Engineer: The target is a type II toxin-antitoxin system RelE/ParE family toxin from Parabacteroides: MVKPLNPTWLPQAKKQLKEIYTFYKSMSNGKVVRKRIDPIIDAANCLVSQPLMGKVEIVDPKNKQVFRSFVVGDYKIIYYIRKDIIKIAAIFDCRQNPSNLNKMLKL

The starting nanobody, numbered sequentially along its chain, is: QWQLVESGGGLVQAGGSLRLSCTASGFTISTFHMGWYRQTAGNEREWVAFISTGGNAFYADSVKGRFTISRDNAKNTVYLQMNSLKPEDTAVYYCAAIRPGTNERSWGQGTPVTVSS

Predicted starting complex, target first:
């Protein structure tokens, strides 16, 4: 049986998406904000159809959880797959120090 | 009936090029994501390339910079241009159609590609 699938946006990723929205809204109008946000949302939805689009970013050494990433503009979508569901764990700004990703994922 | 038919496979020397085609009949590809996969004997199918309904293309790391996926909705056809071919690219190549919001594939029959050293 085929069900419509949606990614599950975890709380940190939702917060980060909102922060991106707020940042660009403070600089420009709503149409420009959507040009920054919509590609991120579109990419996350495509991951449902091909989860392997992202590369392996980090494997948690403790429990072997595989975190994948997919680059969209200046951001990475950080996600993992659990029980056939795409879990969006974070939206990481690639312009910051890469070591911050470990802290963000509590590794 | 829905059908995907791949063509363009064959034997090629390392460093050479091939262009694969996949033509749909019984449905229009315009509302489907399209993908290419490949399989060697005894192994699972490996994802190669994906093109969204909107024309955004994505590639496995092993083929980035060498392979290009494209779609021509008017011809109901998706293509895979394969350049700088390596013996490791030897496989049966399969086209797939994917309804957006799902992970289920409708597969073609496959076209064999052999890259000799």
């Amino acid at each position: 049986m085929v069900k419509p699938l949606n990614p599950t946006w975890l709380p940190q990723a939702k917060k980060q998406l909102k922060e991106i929205y707020t940042f660009y809204k403070s600089m420009s109008n709503g149409k420009v904000v959507r040009k920054r946000i919509d590609p991120i949302i579109d990419a996350a939805n495509c991951l449902v159809s091909q989860p392997l689009m992202g590369k392996v970013e980090i494997v948690d050494p403790k429990n072997k959880q595989v975190f994948r990433s997919f680059v969209v503009g200046d951001y990475k979508i950080i996600y993992y797959i659990r029980k056939d569901i795409i879990k969006i764990a974070a939206i990481f700004d690639c312009r910051q120090n890469p070591s911050n990703l470990n802290k963000m994922l509590k590794l | 009936q829905w059908q995907l038919v791949e063509s363009g496979g064959g034997l090629v020397q390392a460093g050479g090029s091939l262009r694969l085609s996949c033509t749909a009949s019984g449905f229009t590809i315009s509302t489907f994501h399209m993908g290419w996969y490949r399989q060697t004997a005894g192994n699972e199918r490996e994802w190669v390339a994906f093109i969204s309904t909107g024309g955004n293309a994505f590639y496995a790391d092993s083929v980035k910079g060498r392979f290009t996926i494209s779609r021509d909705n008017a011809k109901n056809t998706v293509y895979l241009q394969m350049n700088s071919l390596k013996p490791e690219d030897t496989a049966v190549y399969y086209c797939a159609a994917i309804r957006p919001g799902t992970n289920e594939r409708s597969w073609g029959q496959g076209t064999p590609v052999t890259v000799s050293s």

Analyst: All the structures and changes in binding we discuss are computed predictions, not measurements.

Engineer: The first step is Ser52Thr in the binder's CDR2, where the serine just grazes target Cys46. Should we expect an improvement?

Analyst: No, expect a decline. The variant has no reliable pose, so contacts cannot explain why. The starting design remains the template, meaning the best design so far, on which each step builds.

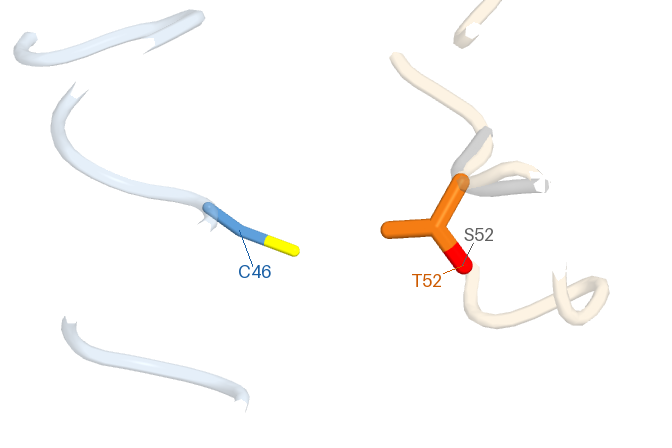
Ser52Thr is overlaid on the earlier pose near target Cys46, with the old side chain gray, the new one orange and target residues blue. In every panel, a dashed line is a polar contact in that particular model; the description keeps to bonds found in a majority of the models.

Engineer: In CDR3, binder Asn103 rests against target Leu5. Imagine a version differing only by Asn103Tyr. How does its affinity compare?

Analyst: Predicted affinity is roughly unchanged, so the template stays. The tyrosine lies against target Pro51 instead, apparently trading one contact for another of similar worth.

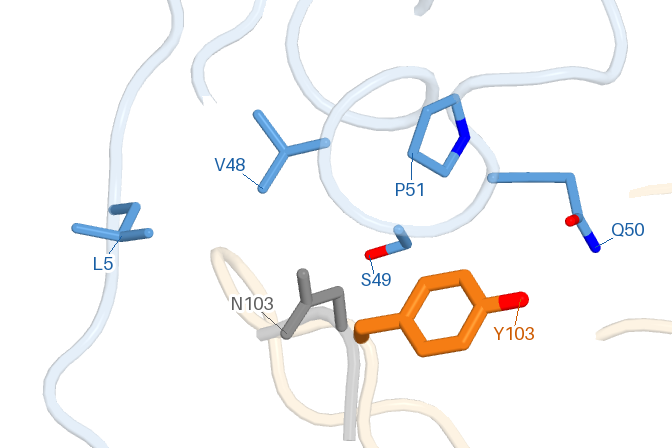
Asn103Tyr is shown with target Leu5, Val48, Ser49, Gln50 and Pro51.

Engineer: Is the target bound less tightly after Asn103Arg, replacing that same asparagine beside target Leu5?

Analyst: No, it is predicted to be bound more tightly, and this becomes the template. Arg103 forms a salt bridge with target Asp84, hydrogen-bonds to the backbones of Val48 and Asp84, and lies along Ser49 and Pro51. Its reach and positive charge probably suit this acidic spot. Elsewhere, binder Asn56 and Phe58 gain contacts with the target helix, while Trp47 loses target Leu52.

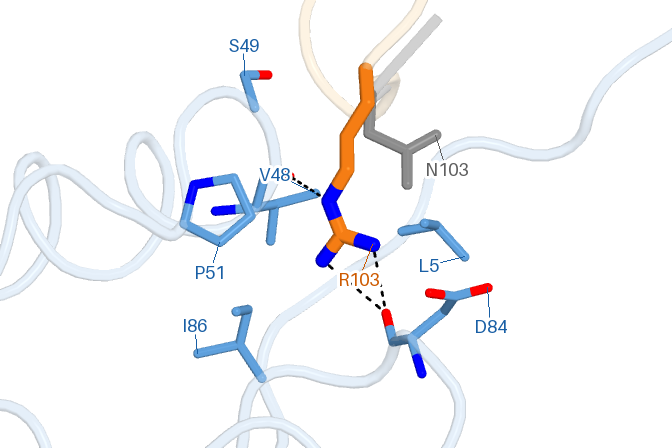
Asn103Arg is shown with target Leu5, Val48, Ser49, Pro51 and Asp84.

Engineer: Next is Gly101Tyr/Arg103Phe. Binder Gly101 shares a backbone hydrogen bond with target Leu5, and Arg103 holds target Asp84 and Val48. Is binding tighter or looser?

Analyst: Far looser, by prediction, and neither replacement is kept. No dependable pose emerges. Phenylalanine cannot make arginine's salt bridge, which may contribute, but the two effects cannot be separated.

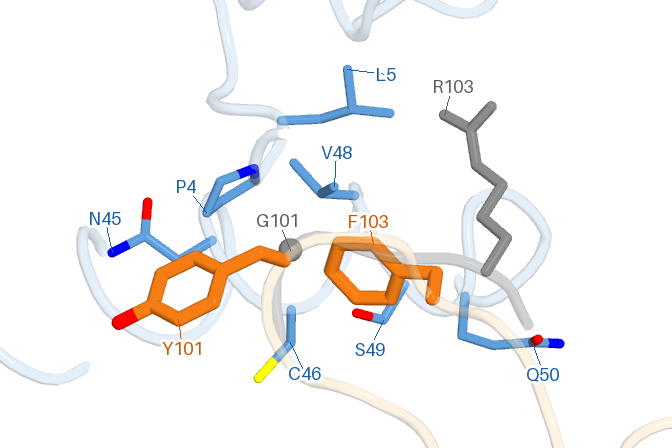
Gly101Tyr/Arg103Phe is overlaid on the earlier pose near target Leu5, Asn45, Val48 and Ser49.

Engineer: Predict how Arg103His alone affects complex formation, given the arginine's salt bridge to target Asp84.

Analyst: Complex formation is predicted to be disfavoured, so Arg103 stays. The variant's placement is uncertain, but histidine is shorter and mostly uncharged, and plausibly cannot reproduce that interaction.

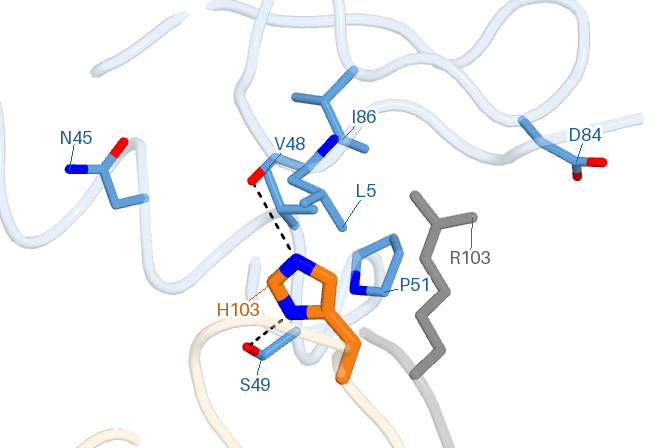
Arg103His is shown with target Leu5, Val48, Ser49, Pro51 and Asp84.

Engineer: Binder Ser52 now brushes target Asp42 and Cys46. If we introduce Ser52Arg, should the binder improve?

Analyst: No, a decline is expected, and the serine stays. The arginine contacts target Cys46 but forms no salt bridge with Asp42. Binder Asn56 loses its hydrogen bond to Asp42, and binder Phe58 leaves target Ala43 and Cys46. Together with the threonine result, this suggests little room for a larger side chain.

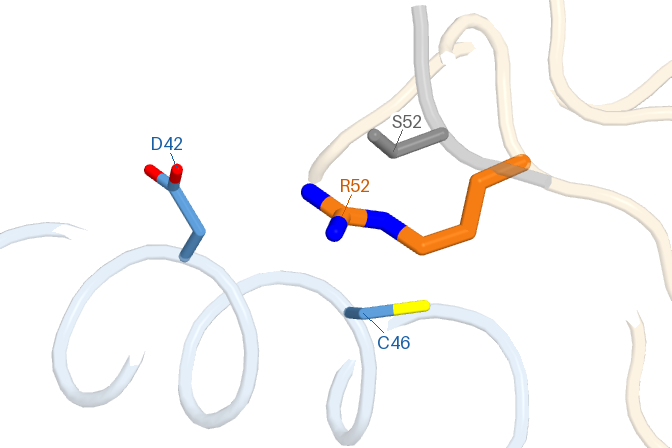
Ser52Arg is shown with target Asp42 and Cys46.

Engineer: Consider Ser52Gln/Pro100Ala, changing that serine and a CDR3 proline that skims target Ser49. How does affinity compare with the template's?

Analyst: Predicted affinity is much lower, and the pair is dropped. There is no trustworthy pose to interpret. Crowding at position 52 or a floppier loop without proline could each contribute.

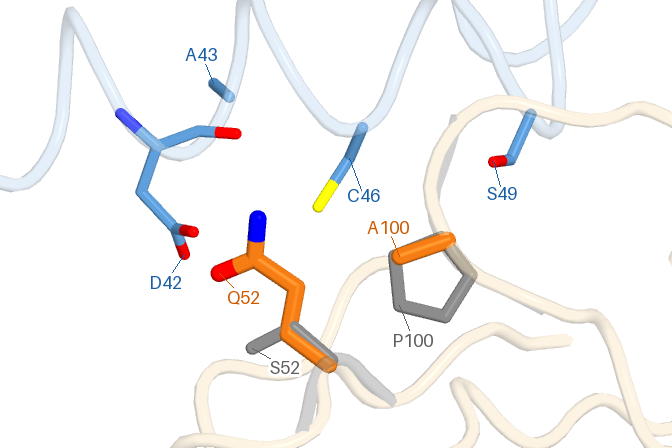
Ser52Gln/Pro100Ala is overlaid on the earlier pose near target Asp42, Ala43, Cys46 and Ser49.

Engineer: Binder Gly101 offers only its backbone hydrogen bond to target Leu5. Does Gly101Trp loosen binding?

Analyst: No, the modelled binding tightens, and Trp101 joins the template. The backbone bond survives, while the indole settles against target Pro7, Ile41, Ala44, Asn45 and Val48. It probably helps by covering a largely nonpolar patch that glycine leaves open. Binder His33 also gains a hydrogen bond to target Asn45, although the contacts gained earlier by binder Asn56 and Phe58 disappear.

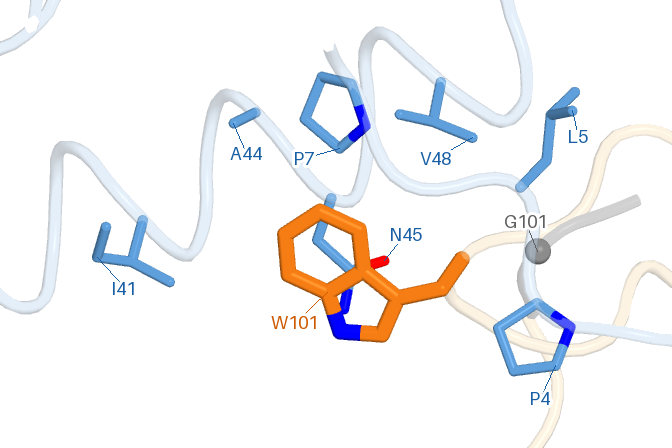
Gly101Trp is shown with target Leu5, Pro7, Ile41, Ala44, Asn45 and Val48.

Engineer: In CDR3, Arg105 hydrogen-bonds to the backbone of target Ser49. Does the Arg105Lys variant bind more tightly or more loosely?

Analyst: Neither; it is predicted to bind about as well, and the template keeps arginine. Lysine makes only glancing contact with Ser49, so that hydrogen bond seems dispensable, at least while a long, positive side chain remains.

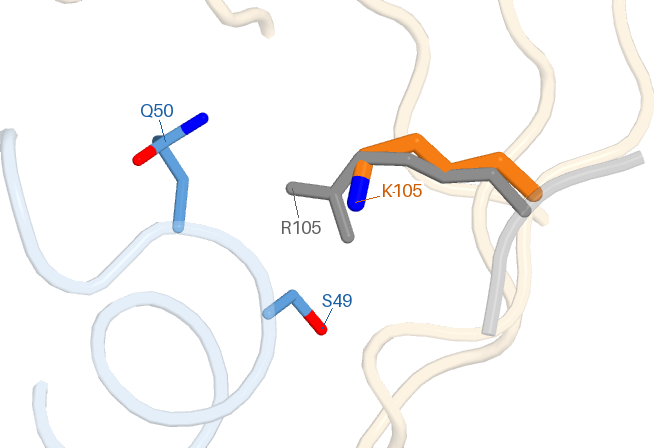
Arg105Lys is shown with target Ser49 and Gln50.

Engineer: Arg99, also in CDR3, hardly reaches target Ser49. What does Arg99Asn do to complex formation?

Analyst: It is predicted to be strongly disfavoured, so Arg99 stays. The variant cannot be placed reliably, and such a faint original contact does not explain the loss. The arginine may support the loop's shape.

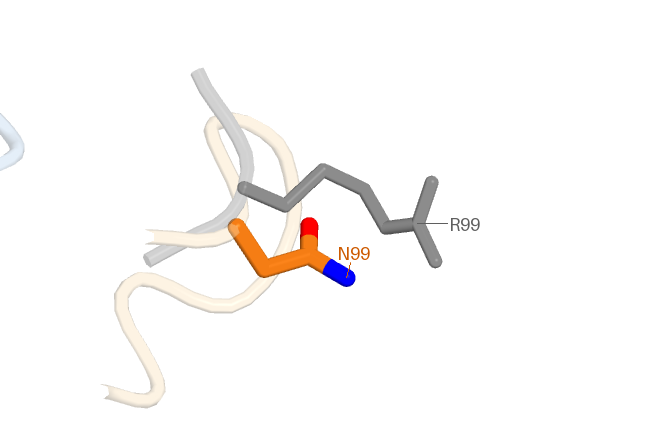
Arg99Asn is shown with no target residue close enough to be drawn.

Engineer: Phe50 in CDR2 sits against target Cys46, Ser49, Gln50 and Met53. Should we expect Phe50Tyr to improve the binder?

Analyst: No, expect a decline; the template keeps Phe50. Tyrosine retains only Cys46 of those four. Binder Phe58 also loses target Met53, and gains elsewhere, including a hydrogen bond from binder Ser52 to target Asp42, apparently do not compensate. The added hydroxyl may be hard to accommodate on this partly nonpolar surface.

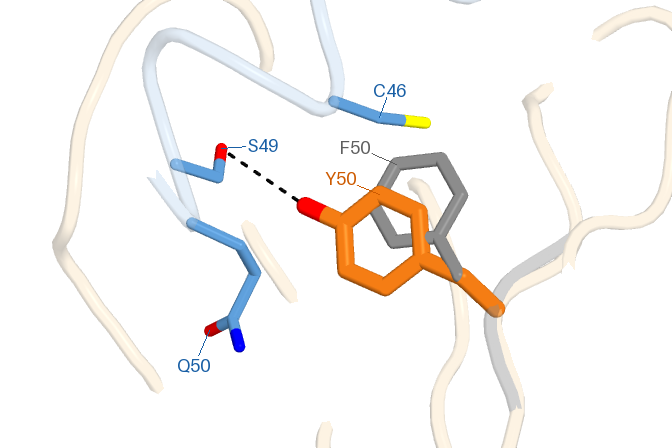
Phe50Tyr is shown with target Cys46, Ser49 and Gln50, with the old binder overlaid on the new pose.

Engineer: Imagine Phe32Tyr/Gly54Arg, in CDR1 and CDR2 respectively. Neither original residue has a lasting contact with the target. How does affinity compare?

Analyst: Predicted affinity is higher, and both replacements enter the template. Arg54 forms salt bridges with target Asp38 and Asp42, one helical turn apart, while Tyr32 makes no consistent contact. Nearby packing adjusts, with binder Trp47 gaining target Cys46 and binder Phe50 losing target Ser49 and Gln50. Charge pairing is a plausible reason for the gain, but this step does not isolate either replacement.

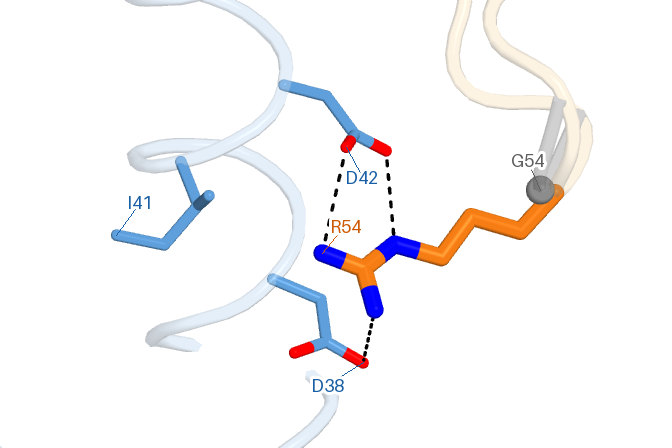
Gly54Arg is shown with target Asp38, Ile41 and Asp42, with the old binder overlaid on the new pose.

Engineer: Binder Trp101 covers the target patch around Pro7 and Val48, and binder Arg105 bonds to the backbone of target Ser49. Is the target held less tightly after Trp101Thr/Arg105Ser?

Analyst: Yes, far less tightly in the prediction, so the template stands. Thr101 keeps the backbone bond to target Leu5 and touches Pro4, but leaves the patch uncovered. Ser105 has no stable contact, and binder His33 loses target Asn45. Lost packing and lost charge could both matter.

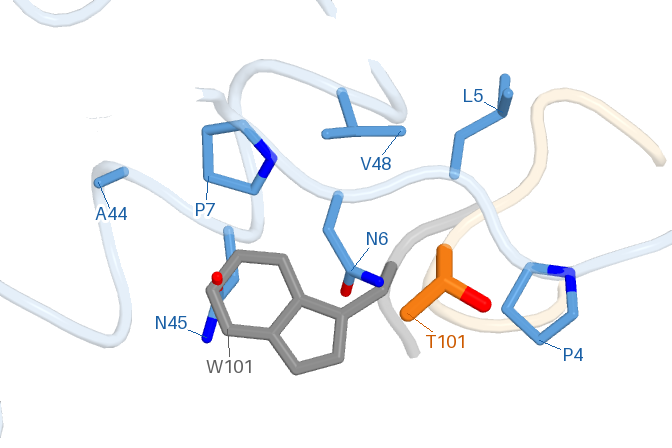
Trp101Thr is shown with target Pro4, Leu5, Pro7, Ala44, Asn45 and Val48.

Engineer: Take Trp101Gly alone, restoring the original residue over that patch. Is binding tighter or looser than the template's?

Analyst: Looser, as modelled, so Trp101 stays. The backbone bond to target Leu5 persists, but the indole's contacts vanish, the pose shifts, and binder His33 again loses target Asn45. This supports the idea that the large side chain itself is valuable.

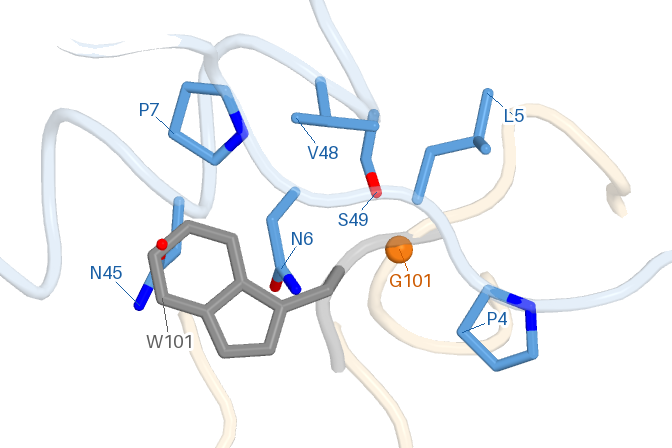
Trp101Gly is shown with target Leu5, Asn6, Pro7, Asn45 and Val48.

Engineer: Binder Arg103 touches target Leu5, Ser49 and Pro51 and bonds to Val48 and Asp84. Predict the effect of Arg103Trp on complex formation.

Analyst: It is predicted to be strongly disfavoured, and arginine is retained. Tryptophan meets target Pro4, Asn45, Val48 and Ser49 and hydrogen-bonds to Asn6, but the salt bridge and both bonds to the backbone are gone. No aromatic residue tried here matches arginine, which suggests that its charge and hydrogen bonding matter more than bulk.

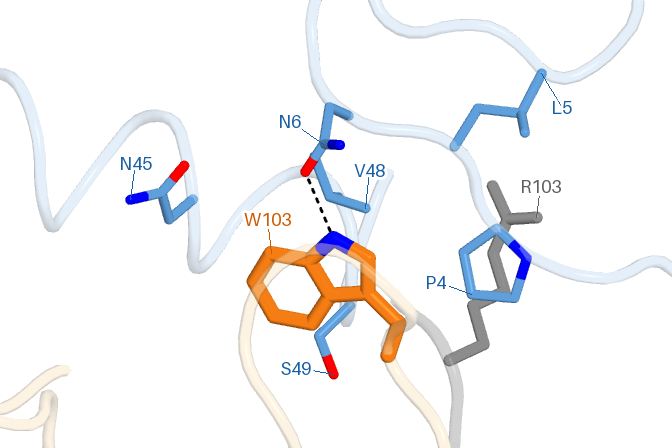
Arg103Trp is shown with target Pro4, Asn6, Asn45, Val48 and Ser49, with the old binder overlaid on the new pose.

Engineer: Binder Arg54 pairs with target Asp38 and Asp42. If we introduce Arg54Lys, should we expect improvement?

Analyst: No, expect a large decline, so Arg54 stays. Lysine touches Asp42 but makes neither salt bridge. Positive charge alone seems insufficient; arginine's broad guanidinium group probably spans the two carboxylates in a way that a single amino group cannot.

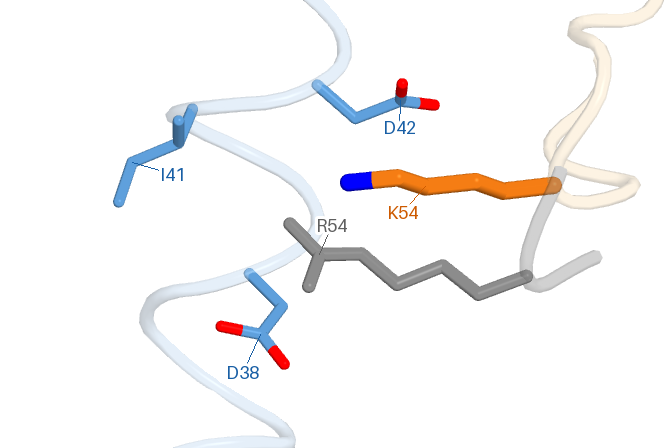
Arg54Lys is shown with target Asp38, Ile41 and Asp42.

Engineer: Ile98 in CDR3 has only marginal contact with target Ser49. How does a version differing only by Ile98His compare in affinity?

Analyst: Its computed affinity is lower, and it is set aside. Histidine makes fuller contact with Ser49, while packing rearranges around binder His33, Tyr37, Trp47 and Phe50. Those mixed gains and losses give no clear explanation.

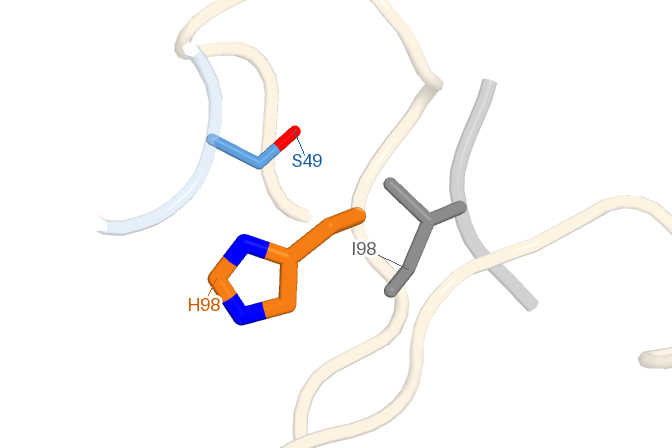
Ile98His is shown with target Ser49.

Engineer: Glu104 in CDR3 leans on target Val2. Is the target bound less tightly after Glu104Gln?

Analyst: No, about equally tightly by prediction, so the template is unchanged. Glutamine keeps the Val2 contact, and binder Arg99 now reaches that residue too. The negative charge appears unimportant here.

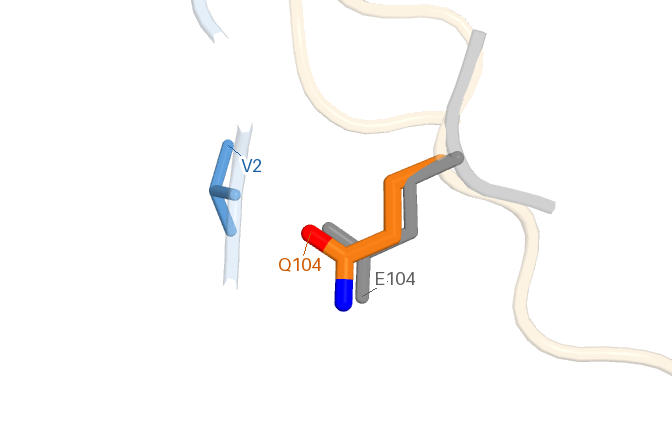
Glu104Gln is shown with target Val2.

Engineer: Which design is best overall?

Analyst: The one carrying Phe32Tyr/Gly54Arg/Gly101Trp/Asn103Arg. It is predicted to bind far better than the starting nanobody, with a confidently modelled interface. Its sequence is: QWQLVESGGGLVQAGGSLRLSCTASGFTISTYHMGWYRQTAGNEREWVAFISTRGNAFYADSVKGRFTISRDNAKNTVYLQMNSLKPEDTAVYYCAAIRPWTRERSWGQGTPVTVSS

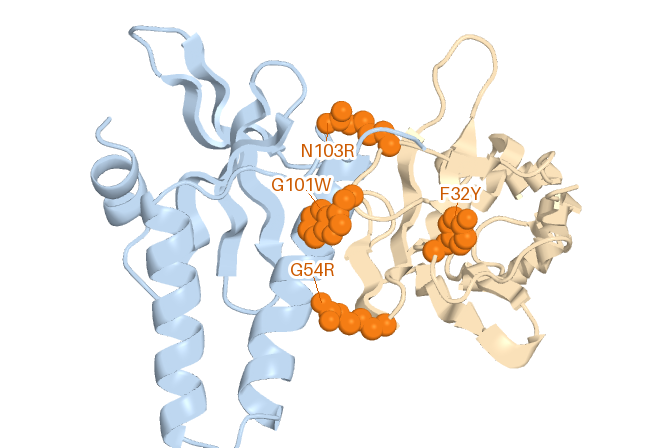
The whole final complex shows the target in pale blue and the binder in pale orange, with the Phe32Tyr/Gly54Arg/Gly101Trp/Asn103Arg side chains as orange spheres.

Engineer: What does this target want from a binder?

Analyst: The predictions favour aromatic packing along the target helix from Asp38 to Ser49, with an arginine near each end. Binder Arg54 pairs with target Asp38 and Asp42, while binder Arg103 reaches target Asp84 and the backbone of Val48. Between them, position 101 does best with tryptophan, covering target Pro7, Ile41, Ala44 and Val48 while its backbone bonds to Leu5.

Binder Trp47, Phe50 and Phe58 supply aromatic surface around target Cys46. Hydrogen bonds run from binder His33 to target Asn45, from binder Tyr37 to target Gln50, and from binder Ser52 and Asn56 to target Asp42. Of these supporting positions, only 50 and 52 are varied, and they favour phenylalanine and a small serine. Any contribution from binder Tyr32 is unresolved.

The predictions argue against lysine at binder position 54, aromatics in place of Arg103, a small residue at 101, tyrosine at 50 and added bulk at 52. They also favour keeping Ile98 and Arg99, despite their slight contact with the target. Glutamine at 104 and lysine at 105 are tolerated, with no expected gain.